Designing a minibinder against an Alicyclobacillus amidase

The target is an N-acetylmuramoyl-L-alanine amidase from Alicyclobacillus, or possibly one domain of it. Enzymes of this family cleave bacterial cell wall peptidoglycan.

Target sequence: MGERRTGLRAKSRLAAAMCAFAMWALPCGSGGTVHAAEPGLVGRTIVIDAGHGGPDGGAEGVNGQLEKTVTLAVALKVAEFLREAGADVHLTRTNDDDFASDEDTARRRRHQSDLRNRTRFVQSHDPDAFVSIHCNSAPSPAWRGAQTIYMEGNEEGERLAEIMQDHFRQQLLPTRREAEDMSTLYLLKRIEGPAVLAEIGFLSNPEEAAHLVQSAYQEAVALAIYTALLEYFGTPADQPS

Starting sequence of the 65-residue binder: MDPEKIMEALRKNGYQVSTVKPDKDGYVVAPKGDTDDMNLVYVEPLPDNYIKVFHNDTVRIYKVD

Here is the predicted structure of the unmutated complex.
């Protein structure tokens, strides 16, 4: 004769058991192609975009470092984490270049051509997720905080952005920002599925700029992006939070 | 926030803008007669005379005088 269990303690133990069971016994994969039961990110194609590059340095930090240098360093570390987890990872760049040609420079269309060709590169891989890495800048040194941006009306992008914002809040220098939608970012308008632009901190803020140029902090940012992607793919969209 | 002051702040920061249209809680700003997606700028007014500016792959904050 078992006594009746009541109260929050039984619900907490049951929830823990169900989570463990769900990780090992996901027999109901409705799509059939990508399975939550597979370890890590096996079977996922992920595109990581290191913002700016080549003649486009992006923002300049208080330490004289360019945004393009920080975004590349973080992107390379993210790709390393994702590949170790079994993902098929594509980077928009692995060095200090862009997607434009000498003809584009001669015609004064280098930035437009870069952005179009970068977008086509991302689309050509049909990614399961897209993350673009950028730094923010403001006129006052007091502005701070990492923030994720997603495309207005993109529910998959919103979910990834909200998850990633929580990981930034928990793992990085303090941020009180929330994931934010918008409609005019060229790349996010044209990438379907979970797609996020990550502003990883303010190069105009002395504390954030000092951290953003340090390999250890770049690794912390990359880890936060990685753990956000793990949570996104490990948690079905219809699960209550 | 006065749309003319927003455009003035954008021009000071290197944007080529001449038209302003309300859009949700902010503004879409563009060069005169230009409908190219890459030239559209979204502006979100912030407290204390700041603006948050979204353009292509860039997010920036500026002060409005």
């Amino acid at each position: 004769m078992g006594e009746r269990r009541t109260g929050l303690r039984a619900k907490s133990r049951l929830a823990a058991a169900m989570c463990a069971f769900a990780m090992w016994a996901l027999p109901c994969g409705s799509g059939g192609t990508v399975h939550a039961a597979e370890p890590g990110l096996v079977g996922r194609t992920i595109v990581i975009d290191a913002g700016h590059g080549g003649p486009d340095g992006g923002a300049e930090g208080v330490n004289g470092q360019l945004e393009k240098t920080v975004t590349l360093a973080v992107a390379l570390k993210v790709a390393e984490f994702l590949r170790e987890a079994g993902a098929d990872v594509h980077l928009t760049r692995t060095n200090d270049d862009d997607f434009a040609s000498d003809e584009d420079t001669a015609r004064r269309r280098r930035h437009q051509s870069d952005l179009r060709n970068r977008t086509r590169f991302v689309q050509s891989h049909d990614p399961d997720a897209f993350v673009s890495i950028h730094c923010n800048s403001a006129p006052s040194p007091a502005w701070r905080g990492a923030q994720t941006i997603y495309m207005e009306g993109n529910e998959e992008g919103e979910r990834l952005a909200e998850i990633m914002q929580d990981h930034f809040r928990q793992q990085l220098l303090p941020t009180r920002r929330e994931a934010e939608d918008m409609s005019t970012l060229y790349l996010l308008k044209r990438i379907e599925g979970p797609a996020v632009l990550a502003e990883i901190g303010f190069l105009s803020n002395p504390e954030e700029a000092a951290h953003l140029v340090q390999s250890a902090y770049q690794e912390a940012v990359a880890l936060a992006i990685y753990t956000a992607l793990l949570e996104y793919f490990g948690t079905p969209a219809d699960q209550p939070s | 926030m006065d749309p003319e002051k927003i455009m003035e702040a954008l021009r000071k920061n290197g944007y080529q803008v001449s038209t302003v249209k309300p859009d949700k809680d902010g503004y879409v700003v563009a060069p005169k007669g230009d409908t190219d997606d890459m030239n559209l700028v979204y502006v979100e007014p912030l407290p204390d005379n700041y603006i948050k500016v979204f353009h292509n792959d860039t997010v920036r904050i500026y002060k409005v005088d």

The site on the target spans helices, strands and loops. It mixes nonpolar and aromatic residues, including Leu115, Trp143, Met182 and Tyr186, with charged ones such as Arg116, Glu180 and Lys189.

All structures and outcomes here are computed, by comparing modelled interfaces, and none is measured. Each trial mutates the current lead, initially the starting binder, and is judged against it.

Trial 1. What does V59M do to a binder strand position where valine rests against target Glu199?

Prediction: The mutation is predicted to be tolerated, but is not kept. Methionine meets the same glutamate, so its extra length seems to add little.

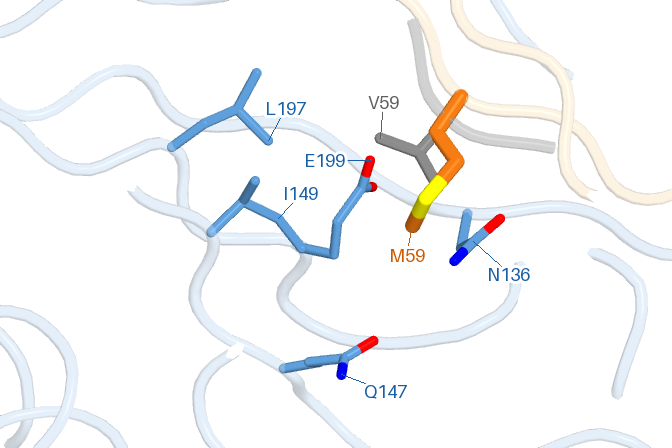
V59M is shown with the old side chain in gray, the new one in orange, and target residues, including Ile149 and Glu199, in blue. These views use one predicted model apiece and draw its polar contacts as dashes; the text counts only contacts that most of the models share.

Trial 2. Binder Lys52, on a strand, hydrogen-bonds to target Gln147 and forms a salt bridge with Glu180, close to the positive Arg177. How does K52M fare?

Prediction: Binding is expected to be about the same, and the current lead stays. Methionine only grazes target Gln147 and Arg177. Relief from charge repulsion may offset the lost polar contacts.

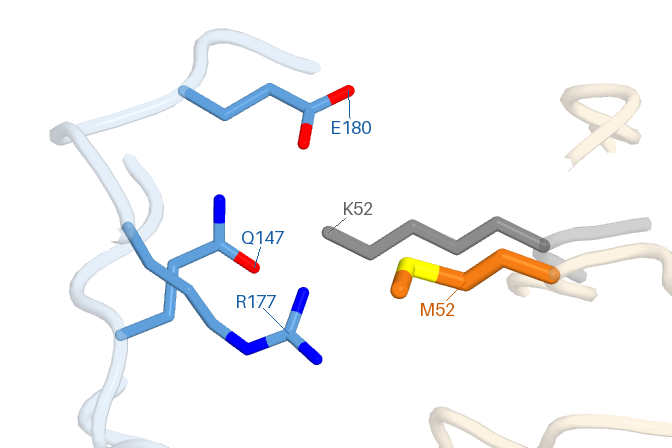
K52M is shown beside target Gln147, Arg177 and Glu180.

Trial 3. What if K52L replaces that same lysine beside target Gln147 and Glu180?

Prediction: This variant is expected to be a weaker binder and is dropped. It cannot be placed reliably on the target. Since uncharged methionine is tolerated, leucine's branched shape is a likelier cause than the lost charge.

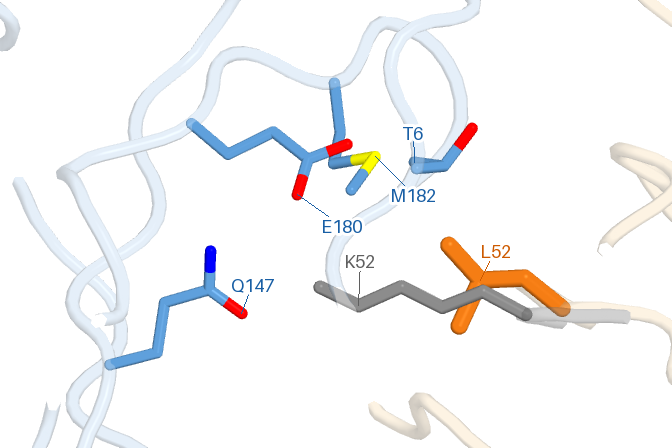
K52L is shown with target Gln147, Glu180 and Met182.

Trial 4. The binder's loop residue Asp57 lies against target Leu115 and His134, while its strand neighbor Thr58 brushes target His52 and Leu185. What follows from D57K with T58I?

Prediction: The pair is predicted to be damaging and is not kept. The modelled arrangement is too uncertain to explain why, and neither mutation can be blamed alone.

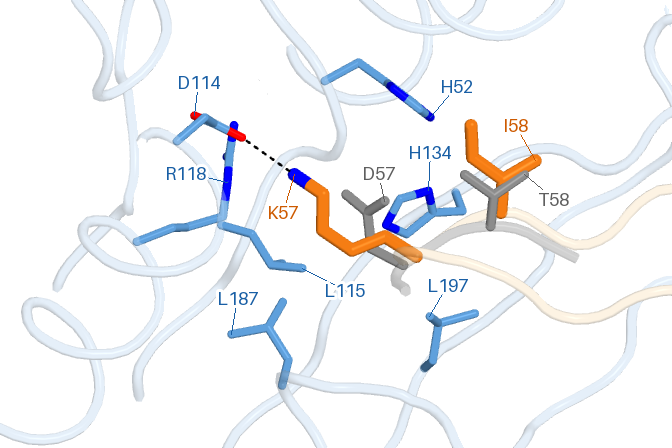
D57K and T58I are shown among target His52, Leu115, Arg118 and His134.

Trial 5. In a binder loop, Met38 nestles against target Gln112, Arg116 and Tyr186. On a binder strand, Arg60 forms a salt bridge with target Glu67. What do M38Q and R60L do together?

Prediction: Weaker binding is expected, so the current lead stands. No dependable model of the complex emerges. Reduced nonpolar packing, the loss of arginine, or both could be responsible.

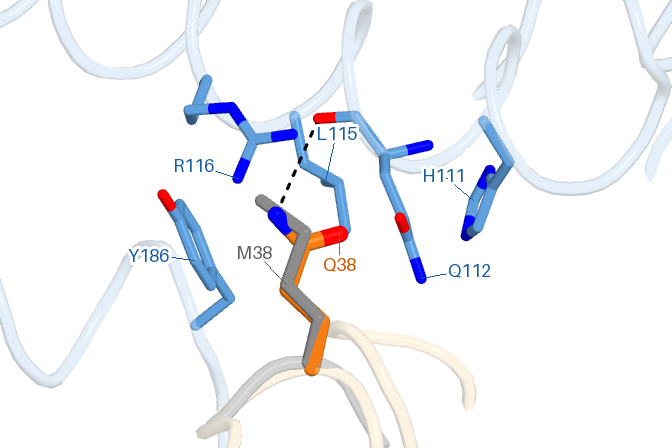
M38Q is shown with target Gln112, Arg116 and Tyr186.

Trial 6. Binder Asn56, in a loop, touches target Leu115 and shares a backbone hydrogen bond with Tyr186. What is the effect of N56R?

Prediction: The mutation is predicted to be advantageous and joins the current lead. Arginine preserves those contacts, reaches target His111 and Gln112, and hydrogen-bonds to the histidine. Its longer reach along this target helix probably explains the gain.

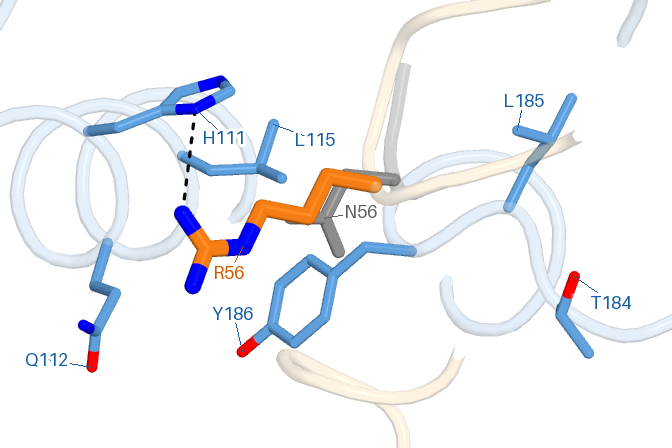
N56R is shown with target His111, Gln112, Leu115 and Tyr186.

Trial 7. Binder Asp57 now hydrogen-bonds to target His111 and touches Leu115 and His134, with the target's like-charged Asp56 nearby. How does D57L compare?

Prediction: The variant is expected to be a weaker binder, so aspartate stays. Leucine adds contacts with target Arg118 and Leu187, but the His111 bond disappears, as does the backbone bond from binder Arg56 to target Tyr186. Those polar links may matter more than extra packing.

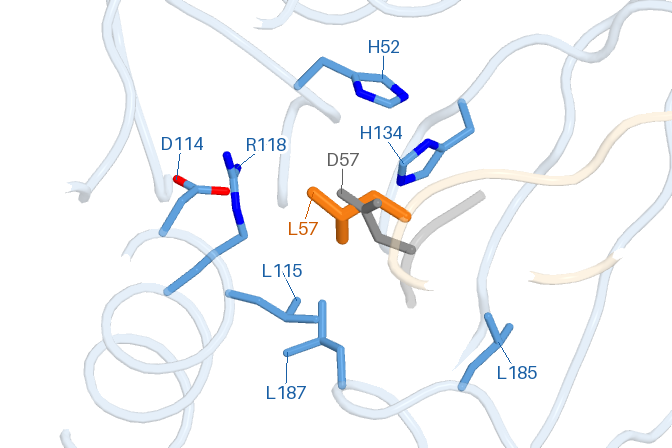
D57L is shown among target Leu115, Arg118, His134 and Leu187.

Trial 8. Binder Arg60 pairs with target Glu67, bonds to the Cys135 backbone and leans on Ser137. What happens with R60Y?

Prediction: The mutation is predicted to be tolerated, leaving the current lead unchanged. Tyrosine merely skims target Ser137, while contacts shift elsewhere. The arginine's salt bridge therefore appears dispensable.

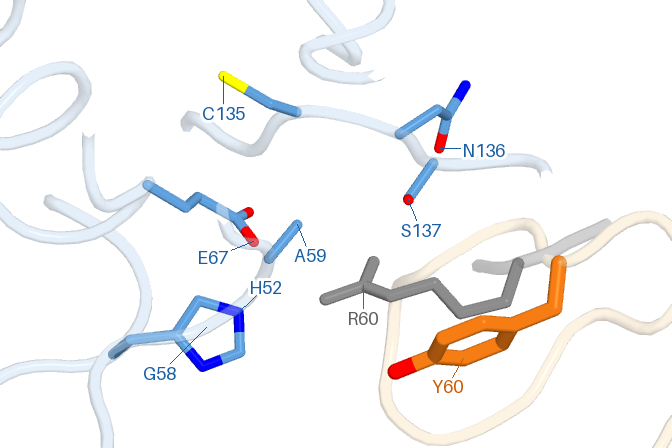
R60Y is shown near target Glu67, Cys135 and Ser137.

Trial 9. Binder Val28 sits on a strand and has no consistent contact with the target. What does V28I do?

Prediction: This variant is expected to be a stronger binder and becomes the current lead. Isoleucine just reaches target Ser183 and Thr184. It may fill a little space at the interface edge, though such faint contact hardly explains the result.

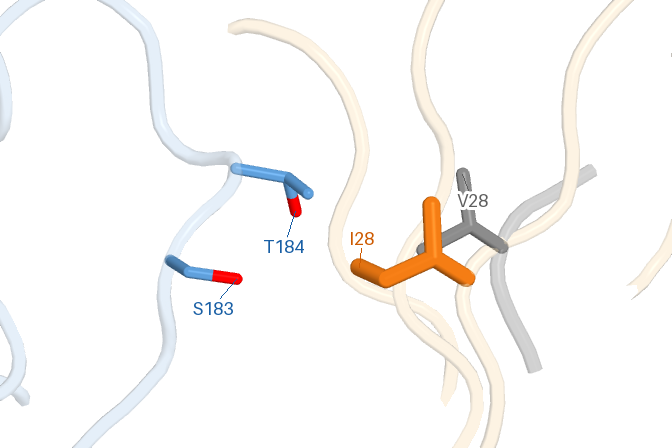
V28I is shown beside target Ser183 and Thr184.

Trial 10. Binder Met38 now lies against target Gln112, Leu115, Arg116 and Tyr186. How does M38L fare?

Prediction: The mutation is predicted to be damaging and is dropped. Leucine touches the same residues, so the contacts offer no clear explanation. Flexible, unbranched methionine may fit this surface more closely.

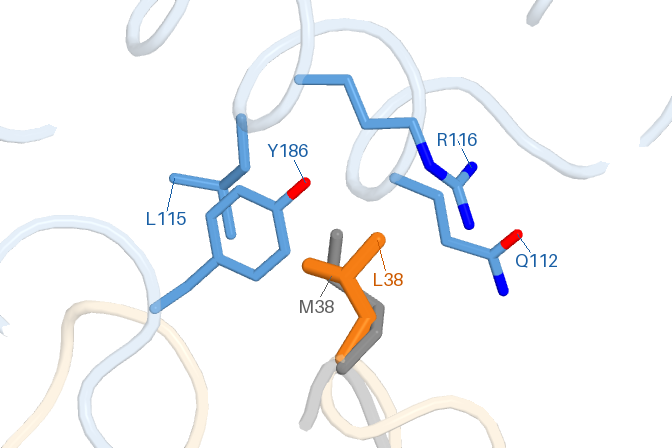
M38L is shown with target Gln112, Leu115, Arg116 and Tyr186.

Trial 11. Binder Val59 still rests on target Glu199. What comes of V59H?

Prediction: A weaker binder is expected, and valine remains. Histidine hydrogen-bonds to target Asn136 and Glu199 and touches Ile149. However, binder Lys52 loses its bond to target Gln147, and binder Phe54 its backbone bond to target Thr184. Accommodating the rigid ring may unsettle the neighboring strand.

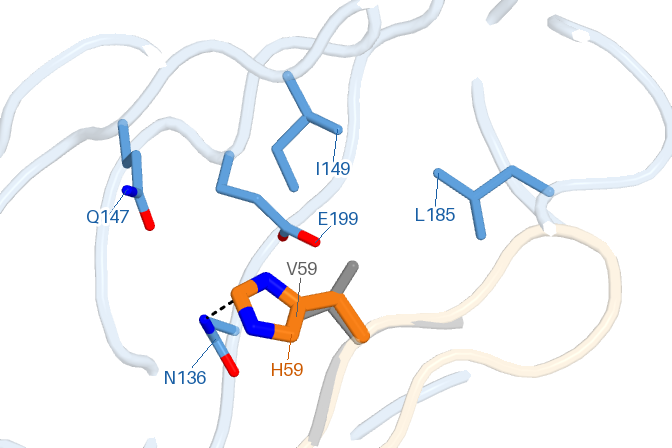
V59H is shown with target Asn136, Ile149 and Glu199.

Trial 12. The binder's loop residue Asp37 forms salt bridges with target Lys189 and Arg190, while binder Arg60 meets target Glu67 and Ser137. What do D37Q and R60T do together?

Prediction: The pair is predicted to be severely damaging and is discarded. The binder's placement becomes uncertain. Because R60Y is tolerated, suspicion falls on losing the negative charge of Asp37, but this trial does not separate the mutations.

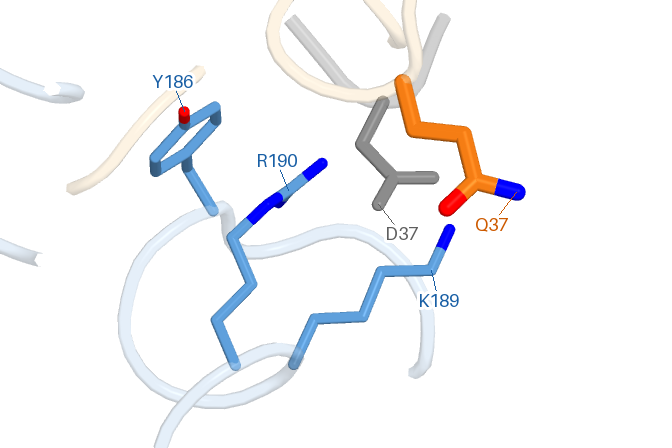
D37Q is shown beside target Tyr186, Lys189 and Arg190.

Trial 13. Binder Tyr42, on a strand, presses against target Thr184. What is the effect of Y42Q?

Prediction: A stronger binder is expected, and the mutation is carried forward. Glutamine contacts target Met182 and hydrogen-bonds to the backbone and side chains of Ser183 and Thr184. Its flexible amide seems to suit this polar stretch better than a bulky ring.

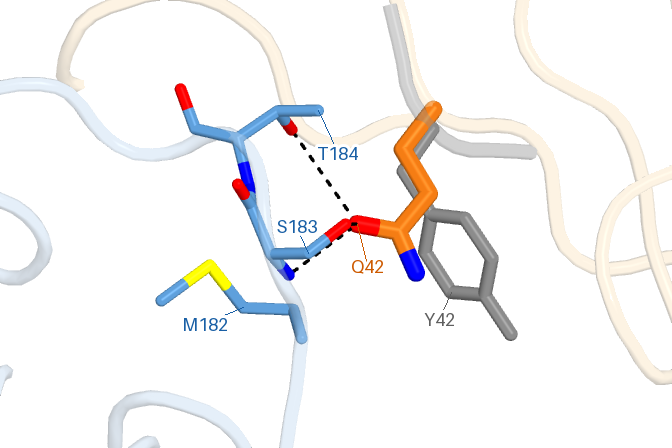
Y42Q is shown with target Met182, Ser183 and Thr184.

Trial 14. Binder Arg56 lies along target His111, Gln112 and Leu115, with a hydrogen bond to the histidine. How does R56Q compare?

Prediction: The mutation is predicted to be tolerated, but is not adopted. Glutamine gives up target Gln112 while retaining the His111, Leu115 and Tyr186 interactions, suggesting that positive charge is unnecessary here.

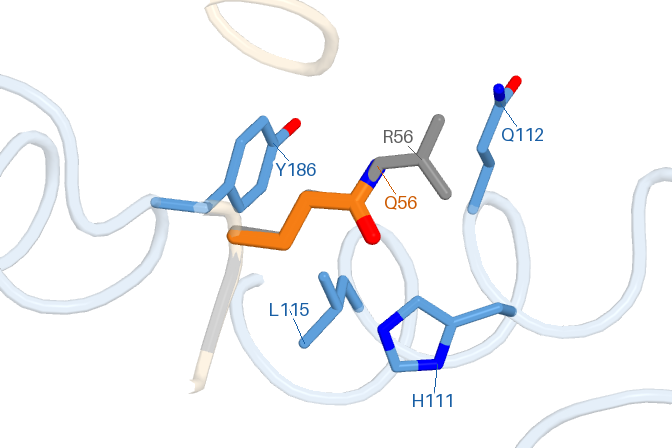
R56Q is shown with target His111, Gln112, Leu115 and Tyr186.

Trial 15. The binder's strand residue Glu44 sits near the like-charged target Glu180, while binder Arg60 engages target Glu67, Cys135 and Ser137. What follows from E44K with R60K?

Prediction: The pair is predicted to be advantageous, and both enter the current lead. Binder Lys44 forms salt bridges with target Glu180 and Asp181 and bonds to the latter's backbone, whereas binder Lys60 makes no lasting contact. Turning repulsion into attraction is a plausible cause, although neither mutation is tested alone.

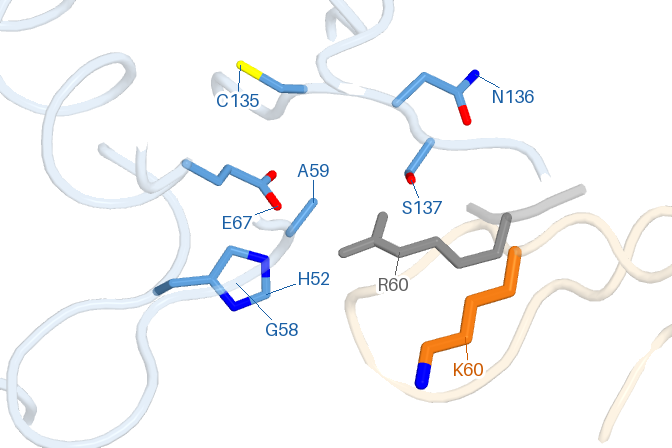
R60K is shown with target Glu67, Cys135 and Ser137.

Trial 16. Binder Arg56 still touches target His111, Gln112 and Leu115, now without the hydrogen bond to histidine. What does R56L do?

Prediction: Little change in binding is expected, and arginine stays. Leucine keeps contact with target His111 and Leu115, plus the backbone bond to Tyr186. Arginine, glutamine and leucine all reach His111, which may be what sets them apart from asparagine.

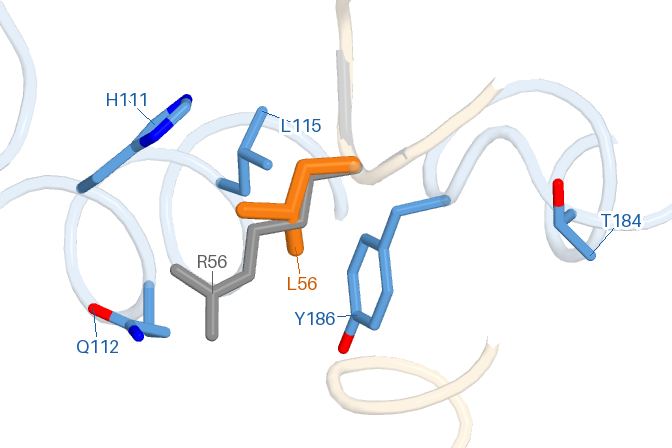
R56L is shown with target His111, Leu115 and Tyr186.

The best design overall is the one from trial 15, carrying V28I, Y42Q, E44K, N56R and R60K. It is expected to be a far stronger binder than the start, and its interface is modelled with confidence.

Final sequence: MDPEKIMEALRKNGYQVSTVKPDKDGYIVAPKGDTDDMNLVQVKPLPDNYIKVFHRDTVKIYKVD

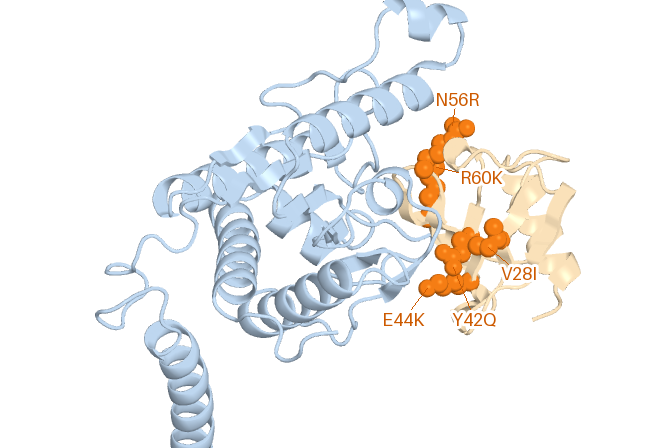
The final complex is shown with the target in pale blue, the binder in pale orange, and side chains that differ from the start as orange spheres.

For this target, the predictions favor nonpolar packing supported by matched charges and hydrogen bonds. Binder Phe54 covers target Ile149, Met182 and Leu185, and binder Leu46, Tyr50 and Ile61 gather around target Trp143, although no trial varies these positions. Among the binder positions tested singly, the predictions favor methionine at 38, glutamine at 42, aspartate at 57, isoleucine at 28, and a side chain at 56 that reaches target His111.

Less directly, paired mutations point to an acid at binder position 37, facing target Lys189 and Arg190, and a base at binder position 44, facing target Glu180 and Asp181. Binder position 60 appears not to need its salt bridge. The predictions argue against leucine at binder positions 38, 52 and 57, and against histidine at 59, where valine or methionine serves. They also suggest caution whenever new contacts come at the cost of existing hydrogen bonds.